Client: My target is ribonuclease VapC from Actinomycetota: MIVVGASVLVPALVDDGGSGALARERLLASDVHVPALADVEVLSAVRRAVLAGRLPAQRGAEALEDWSELTVERYPHLPLLPRAWQLRESVSAYDAQYVALAELLGVPLVTADARLSRAPGLRCAVDLLS

My starting design is an antibody Fv: VH: QVQLQESGPGLVKPSETLSLTCTVSGFSAKTKIVHWVRQAPGKGLEWLGVILPGSETWYNTPFTSRLTISVDTSKNQFSLKLSSVTAADTAVYYCARFMTLFEYHWGQGTLVTVSS VL: EIVLTQSPDFQSVTPKEKVTITCRASQSVRFSLHWYQQKPDQSPKLLIKHHSTLESGIPSRFSGSGSGTDFTLTINSLEAEDAATYYCQQNYDDLSTFGQGTKLEIK

Predicted structure:
Amino acid sequence: MIVVGASVLVPALVDDGGSGALARERLLASDVHVPALADVEVLSAVRRAVLAGRLPAQRGAEALEDWSELTVERYPHLPLLPRAWQLRESVSAYDAQYVALAELLGVPLVTADARLSRAPGLRCAVDLLS
Amino acid sequence: QVQLQESGPGLVKPSETLSLTCTVSGFSAKTKIVHWVRQAPGKGLEWLGVILPGSETWYNTPFTSRLTISVDTSKNQFSLKLSSVTAADTAVYYCARFMTLFEYHWGQGTLVTVSS
Amino acid sequence: EIVLTQSPDFQSVTPKEKVTITCRASQSVRFSLHWYQQKPDQSPKLLIKHHSTLESGIPSRFSGSGSGTDFTLTINSLEAEDAATYYCQQNYDDLSTFGQGTKLEIK
């Protein structure tokens, strides 16, 4: 059981290179848990890639369908706010939702963002995907 | 697991419209994307087109004037229609869910023969 | 349209030999090149996805390599059951395409 950050989810869905392959292997190895925000982060990243010409529109539509077909447990944000607020000086509000969820569930947070892996005050294990 | 099953008439007369259905079932029966591929006897694989969420379609260039791919979401069925068929359209027709992150599934294929 | 050209079209091979099949794309497909095996009267079977990732359940004697425009499928120590037609496919562009196929026969 793991919480997975957007820095892993997005490459798993759109990156046909080595970073995407590593991300996909990690997702398939465990039960995936995310804050509901992950849906919007995935959509936003795919949209940016398509509009920037880095991803064909068909590939973008397929990435979003893949995301919708994946078995992922989604969690509401409101119960996470008190802990996310305590983390305000260490991580962004977006990252704080993932951190607070991982702490609540007692599971690792998997991220490709090295800055998050170094953030002070976290109460969950951080598994940096490299 | 996702299962795809093609069905159709088997025999179609020249100049008529070939009509096929693809029924999607299994754990991920909510699939909104289906590709169609055909293979003429003794020939290679030929990609025909895809339908995406919102009924957006992309067709291989030679087929843009004759091919229609559609979906009936209430029946979880995808359809292919190819108009003005000739003997060159004789092939095994497949529906597939591929070119995605985790799942590549092909139907069993259905032979359509165009003959008078 | 991105044209995929396979080489060779046909090859007669002896069991336990190493076999190499190439696929050349008319323009870069980065890493979005996949390999299929097809036996007579069967649906195509995915072997390799994203140029080099072995599909689950596929024997390790199969491997893929390459990027951009030049890709290779390798079968180390060919077995009799590997007699089949092999296709490359790209899904980098909005219009997916297949190579023309490479037929392998066992001597």

How does it sit on the target?

Consultant: With each chain numbered sequentially, VH lies against an acidic helix carrying the target's Glu62, Glu65, Asp66 and Glu69. VH Leu101 and Phe102 reach a neighbouring patch that includes target Leu13, Arg24 and Leu70, while VL gathers around target Asp16 in a loop. All structures and binding effects here are computed and would need checking by experiment.

Client: Is binding enhanced by the variant with VH leucine 101 to arginine and VL aspartate 94 to threonine?

Consultant: No, predicted binding is diminished, so the starting design remains the parent, the one we build on. In it, VH Leu101 nestles against target Ala12, Leu13, Arg24 and Asp66, while VL Asp94 only grazes the target. A charge may suit that partly greasy patch poorly, but the variant has no reliable pose, and neither replacement can be blamed alone.

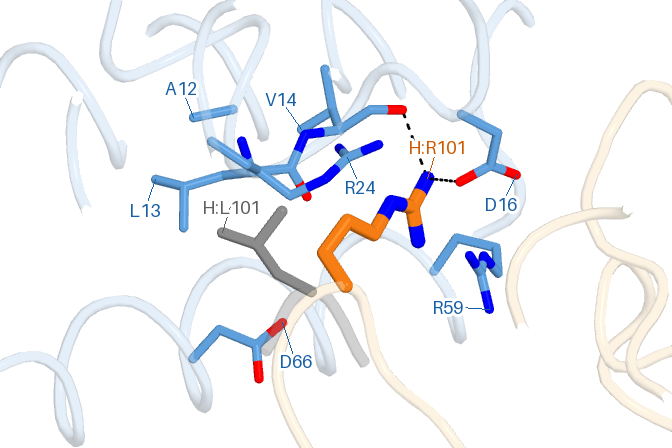
VH leucine 101 to arginine near target Leu13, Arg24 and Asp66, with the old side chain gray, the new one orange and target residues blue. In every panel, a dashed line is a polar contact in that particular model; only those that persist from model to model count as bonds in the text.

Client: Would VH lysine 32 to tyrosine with VL phenylalanine 31 to leucine hurt the binder's grip?

Consultant: Yes, it is predicted to weaken binding greatly, and the parent stays. VH Lys32 rests on target Glu65 and VL Phe31 on target Asp16 and Gly17, each also hydrogen bonding through its backbone. New side-chain shapes might disturb either contact, but the variant cannot be placed well enough to tell.

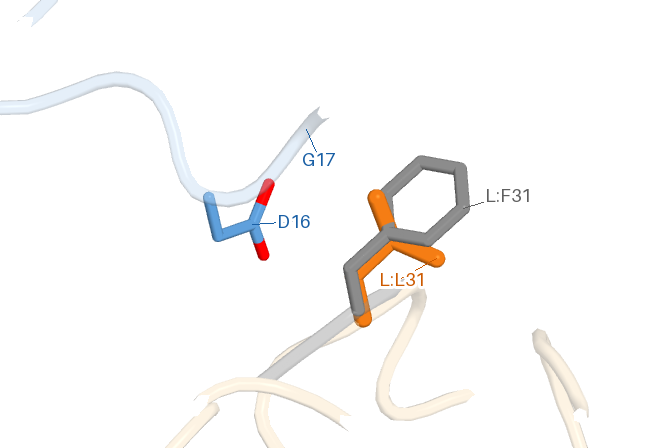
VL phenylalanine 31 to leucine, laid onto the parent's pose beside target Asp16 and Gly17.

Client: Which direction does affinity move with VH valine 50 to isoleucine and VH arginine 97 to lysine?

Consultant: Sharply downward in the prediction, so neither is kept. VH Val50 brushes target Gln58, and VH Arg97 forms salt bridges with target Asp66 and Glu69. Lysine keeps the charge but lacks arginine's broad hydrogen-bonding head, while isoleucine adds bulk. Either could matter, and the new pose is uncertain.

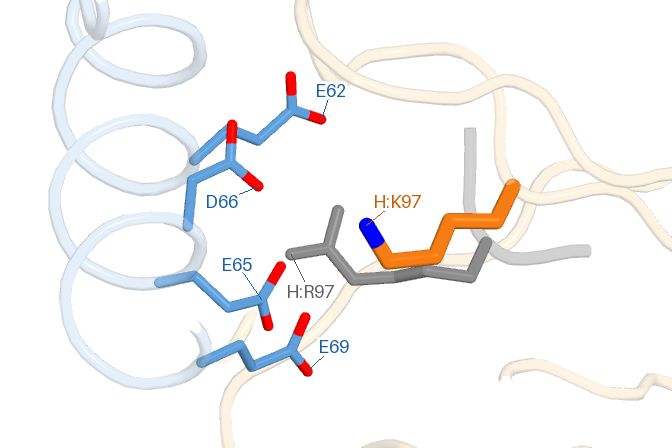
VH arginine 97 to lysine with target Glu62, Glu65, Asp66 and Glu69.

Client: Should I expect VH methionine 99 to histidine to leave binding intact, or change it?

Consultant: Expect a large change for the better, making this the parent. Methionine hardly reaches target Glu62, whereas histidine lies against target Asp66 and hydrogen bonds to it. Next door, VH Thr100 gains packing with target Leu13 and Arg24 and a hydrogen bond to Arg59. A polar donor seems to suit this acidic surface, outweighing losses such as the salt bridge from VH Arg97 to target Asp66.

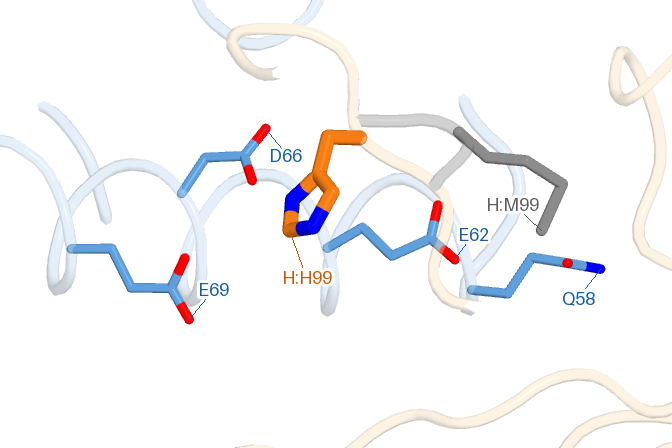
VH methionine 99 to histidine with target Glu62 and Asp66.

Client: Is binding enhanced by VL serine 96 to isoleucine?

Consultant: Yes, predicted binding is enhanced, and the replacement is carried forward. Serine has no lasting target contact, while isoleucine just reaches target Gln58, to which VL Asp94 gains a hydrogen bond. The benefit may be indirect, with the larger side chain steadying CDR-L3.

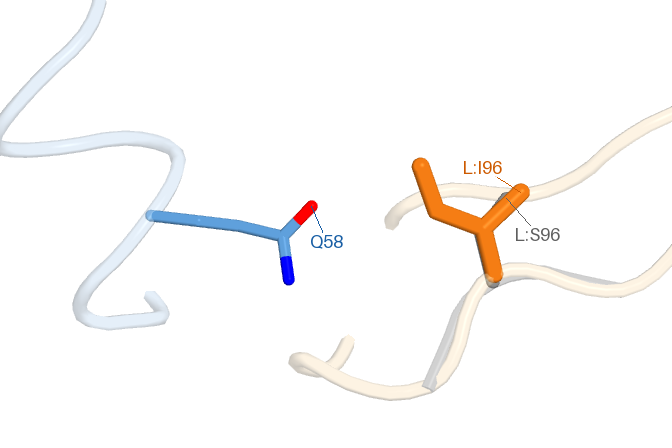
VL serine 96 to isoleucine with target Gln58.

Client: Would VH threonine 31 to asparagine with VL aspartate 93 to threonine hurt the grip?

Consultant: No, it is predicted to improve it, and both join the parent. Before and after, these positions only skim the target, VH 31 near Glu65 and VL 93 near Pro56. Elsewhere, VH Lys32 and Ile33 gain contacts with target Glu65, and VH Trp58 settles against target Gln58, though other contacts go, including the hydrogen bond from VH His35 to target Glu62. Neither replacement can take the credit alone.

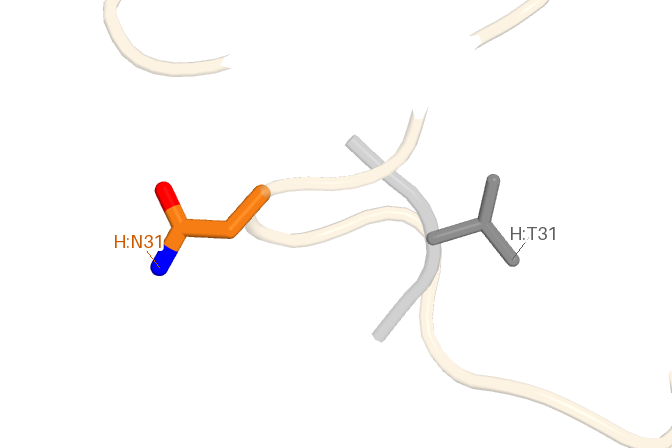
VH threonine 31 to asparagine, with the old binder laid onto the new pose and no target residue near enough to draw.

Client: Which way does affinity move with VH threonine 100 to glutamine?

Consultant: Nowhere; predicted affinity stays put, and so does the parent. Glutamine retains threonine's contacts with target Leu13, Arg59 and Asp66, gives up Arg24 and Glu62, and hydrogen bonds to Asp16 as VL His50 loses its own bond there. It looks like an even trade.

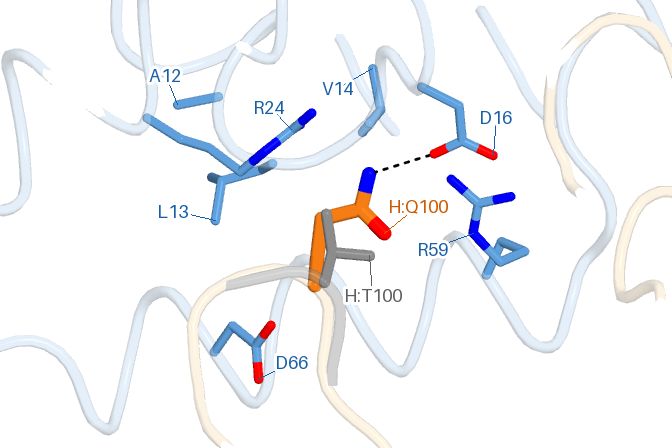
VH threonine 100 to glutamine with target Leu13, Asp16, Arg59 and Asp66.

Client: Should I expect VH leucine 101 to asparagine to leave binding intact, or change it?

Consultant: Expect a large change for the worse, so leucine stays. It fits among target Leu13, Arg24, Leu27, Asp66 and Leu70, with its backbone bonded to Asp66. Asparagine manages only contact with Arg24 and a hydrogen bond to the backbone of Leu13. The likely cost is lost hydrophobic packing, which also fits the earlier variant with arginine here.

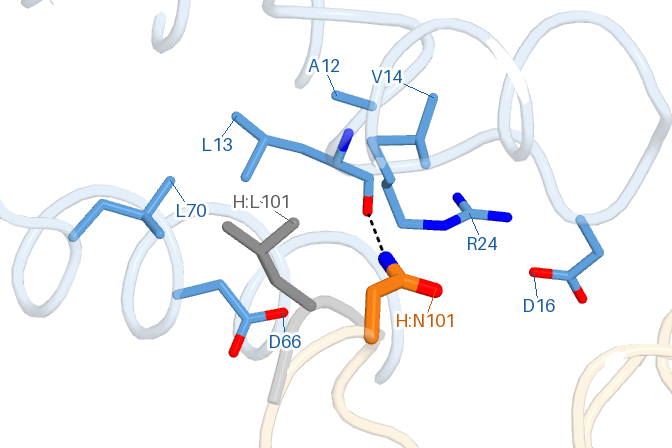
VH leucine 101 to asparagine with target Leu13, Arg24, Asp66 and Leu70.

Client: Is binding enhanced by VL serine 32 to glycine?

Consultant: No, it is diminished in the prediction, and serine is retained. Serine hydrogen bonds to target Asp16, while glycine, lacking a side chain, scarcely meets it. A small hydroxyl appears well matched to that carboxylate.

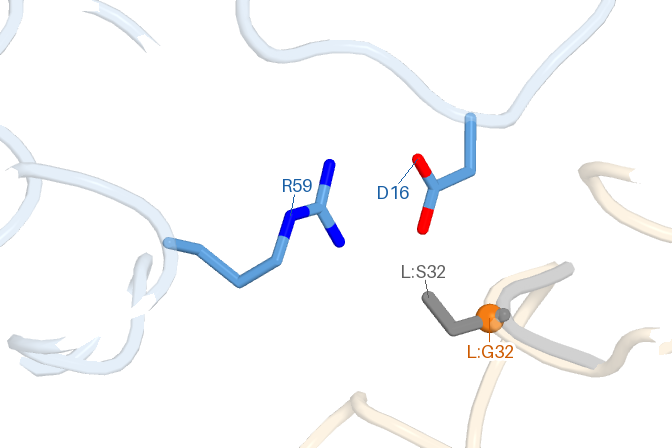
VL serine 32 to glycine with target Asp16 and Arg59.

Client: Would VH histidine 99 to lysine hurt the grip?

Consultant: No, binding is expected to hold steady, so the parent keeps histidine. Lysine exchanges the hydrogen bond to target Asp66 for salt bridges with Glu65, Asp66 and Glu69. However, VH Thr100 loses hydrogen bonds to target Arg59 and Glu62, and VL His50 its bond to target Asp16, which may cancel the gain.

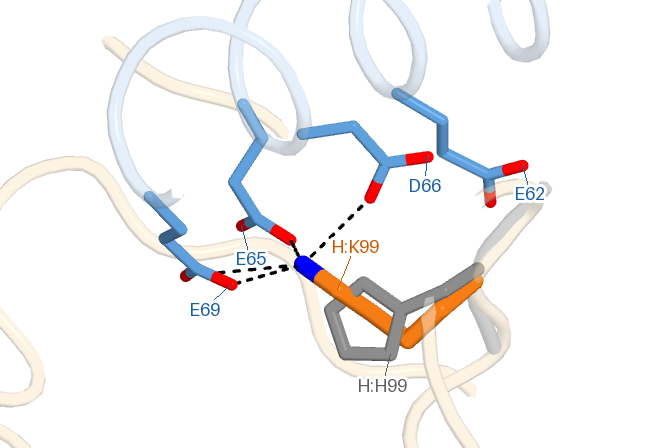
VH histidine 99 to lysine with target Glu65, Asp66 and Glu69.

Client: Which direction does affinity move with VH histidine 99 to arginine?

Consultant: Computed affinity stays level, and the parent stands. Arginine makes the same salt bridges as lysine, and again the bonds from VH Thr100 to target Arg59 and VL His50 to target Asp16 disappear. Charged groups must shed water to pair up, so added salt bridges need not bring a net benefit.

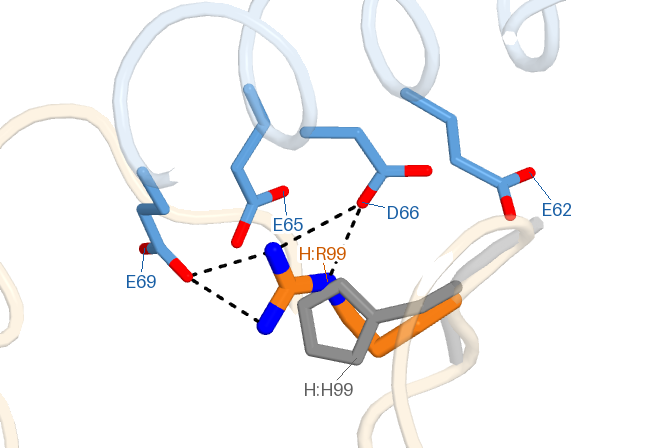
VH histidine 99 to arginine with target Glu65, Asp66 and Glu69.

Client: Should I expect VL asparagine 91 to histidine to leave binding intact, or change it?

Consultant: Expect a change for the worse, so it is not kept. Both side chains lean on target Arg59, and histidine adds a hydrogen bond to Gln58, while VH Thr100 loses its backbone bond to target Glu62. The larger ring may crowd this spot, but the contacts do not clearly explain the decline.

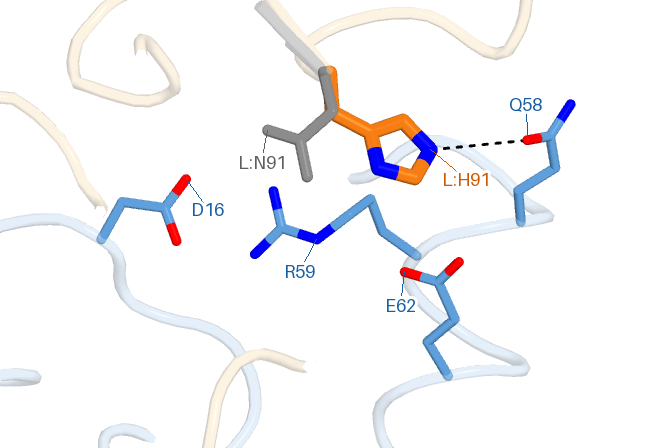
VL asparagine 91 to histidine with target Gln58, Arg59 and Glu62.

Client: Is binding enhanced by combining VH histidine 99 to arginine with VL asparagine 91 to aspartate?

Consultant: No, predicted binding is essentially unaltered, and neither is adopted. VH Arg99 again pairs with the acidic helix, and VL Asp91 adds a salt bridge to target Arg59. But the aspartate also sits near target Asp16 and Glu62, where repulsion may offset the attraction.

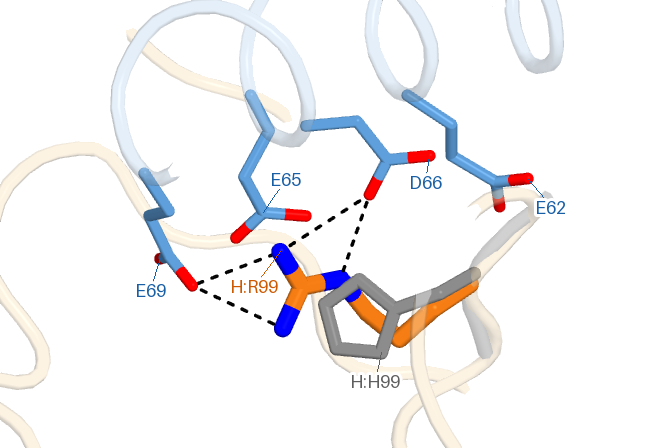
VH histidine 99 to arginine in the paired variant, with target Glu65, Asp66 and Glu69.

Client: Would VH histidine 35 to glutamine hurt the grip?

Consultant: No, modelled binding holds steady, leaving the parent as it is. Glutamine turns a glancing contact with target Gln58 into a hydrogen bond, but VH Trp58 and VL Asp94 stop packing against that residue. One way of holding it seems to replace another.

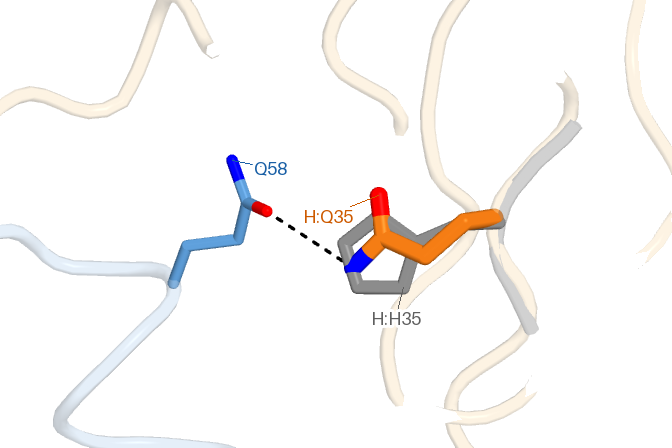
VH histidine 35 to glutamine with target Gln58.

Client: Where does affinity move with VL asparagine 91 to aspartate alone?

Consultant: Nowhere, by the prediction, so asparagine stays. Aspartate is about the same size and preserves the packing against target Arg59. Its new salt bridge there is again plausibly balanced by the nearby negative charges of target Asp16 and Glu62.

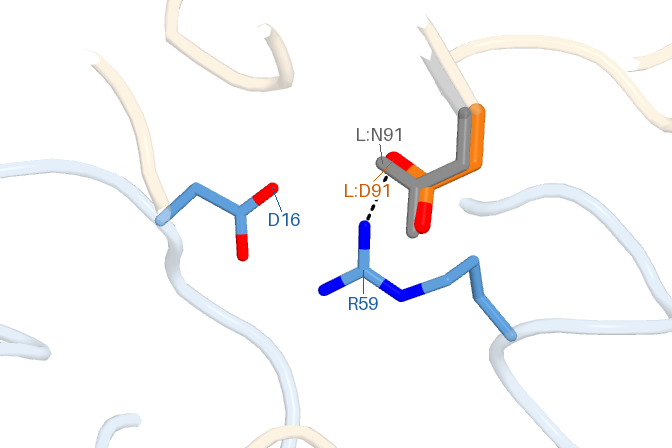
VL asparagine 91 to aspartate with target Asp16 and Arg59.

Client: Should I expect VL tyrosine 92 to valine to leave binding intact, or change it?

Consultant: Expect it to stay intact, with no change of parent. Either side chain only brushes target Pro56, so the aromatic ring probably contributes little. VL Arg30 gains a hydrogen bond to the backbone of target Arg54, without evident benefit.

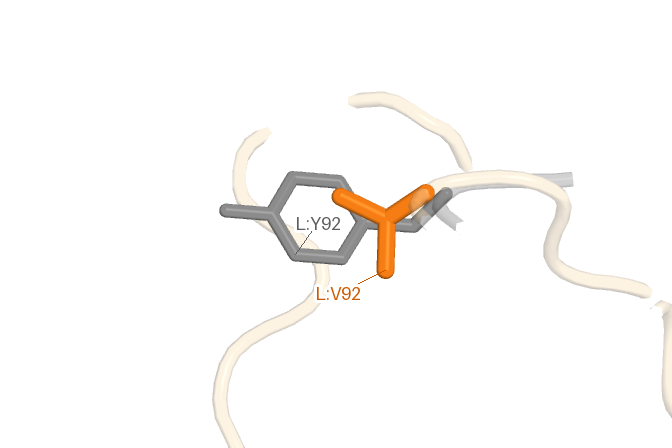
VL tyrosine 92 to valine, with no target residue near enough to draw.

Client: Is binding enhanced by VH leucine 52 to isoleucine?

Consultant: No, it is predicted to be essentially unaltered, and leucine remains. Leucine lies against target Gln58 and Ala61, and isoleucine only against Ala61, suggesting that this position's contact with Gln58 is dispensable.

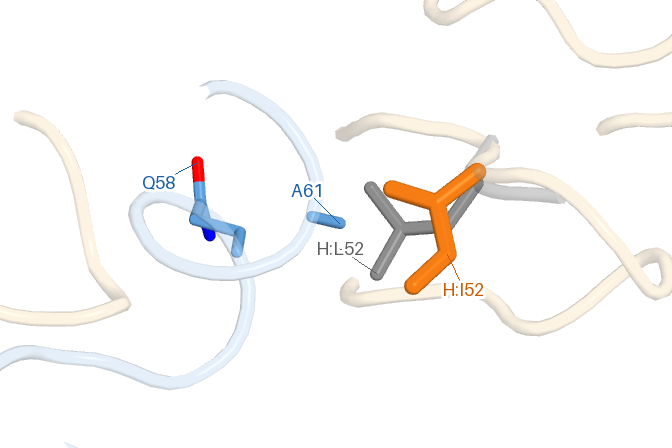
VH leucine 52 to isoleucine with target Gln58 and Ala61.

Client: Which design comes out best overall?

Consultant: The one carrying VH threonine 31 to asparagine, VH methionine 99 to histidine, VL aspartate 93 to threonine and VL serine 96 to isoleucine. It is predicted to bind far better than the start, with a confidently modelled interface.

Its sequence is: VH: QVQLQESGPGLVKPSETLSLTCTVSGFSAKNKIVHWVRQAPGKGLEWLGVILPGSETWYNTPFTSRLTISVDTSKNQFSLKLSSVTAADTAVYYCARFHTLFEYHWGQGTLVTVSS VL: EIVLTQSPDFQSVTPKEKVTITCRASQSVRFSLHWYQQKPDQSPKLLIKHHSTLESGIPSRFSGSGSGTDFTLTINSLEAEDAATYYCQQNYTDLITFGQGTKLEIK

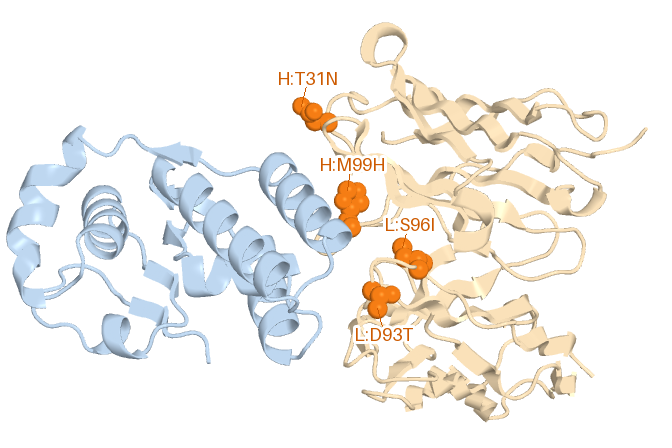
The whole final complex, with the target pale blue, the binder pale orange and side chains that differ from the start as orange spheres.

Client: So what does this target want from a binder?

Consultant: The predictions favor an interface centred on CDR-H3. They favor hydrophobic leucine at VH 101 against target Leu13, Leu27 and Leu70, and a hydrogen-bond donor at VH 99 facing target Asp66, where histidine, lysine and arginine do about equally well. VH 100 accepts polar threonine or glutamine, and VH Arg97 pairs with target Glu65 and Glu69. In VL, they favor serine at 32 for target Asp16, a compact asparagine or aspartate at 91 beside target Arg59, and isoleucine over serine at 96. VH Asn31 and VL Thr93 are supported only as a pair.

They argue against a small polar residue at VH 101, removing the hydroxyl at VL 32, and histidine at VL 91. Replacing VH Lys32, Val50 or Arg97, or VL Phe31 or Asp94, calls for caution, though that evidence comes only from paired replacements. Extra salt bridges bring no predicted gain here when they displace hydrogen bonds or sit beside like charges.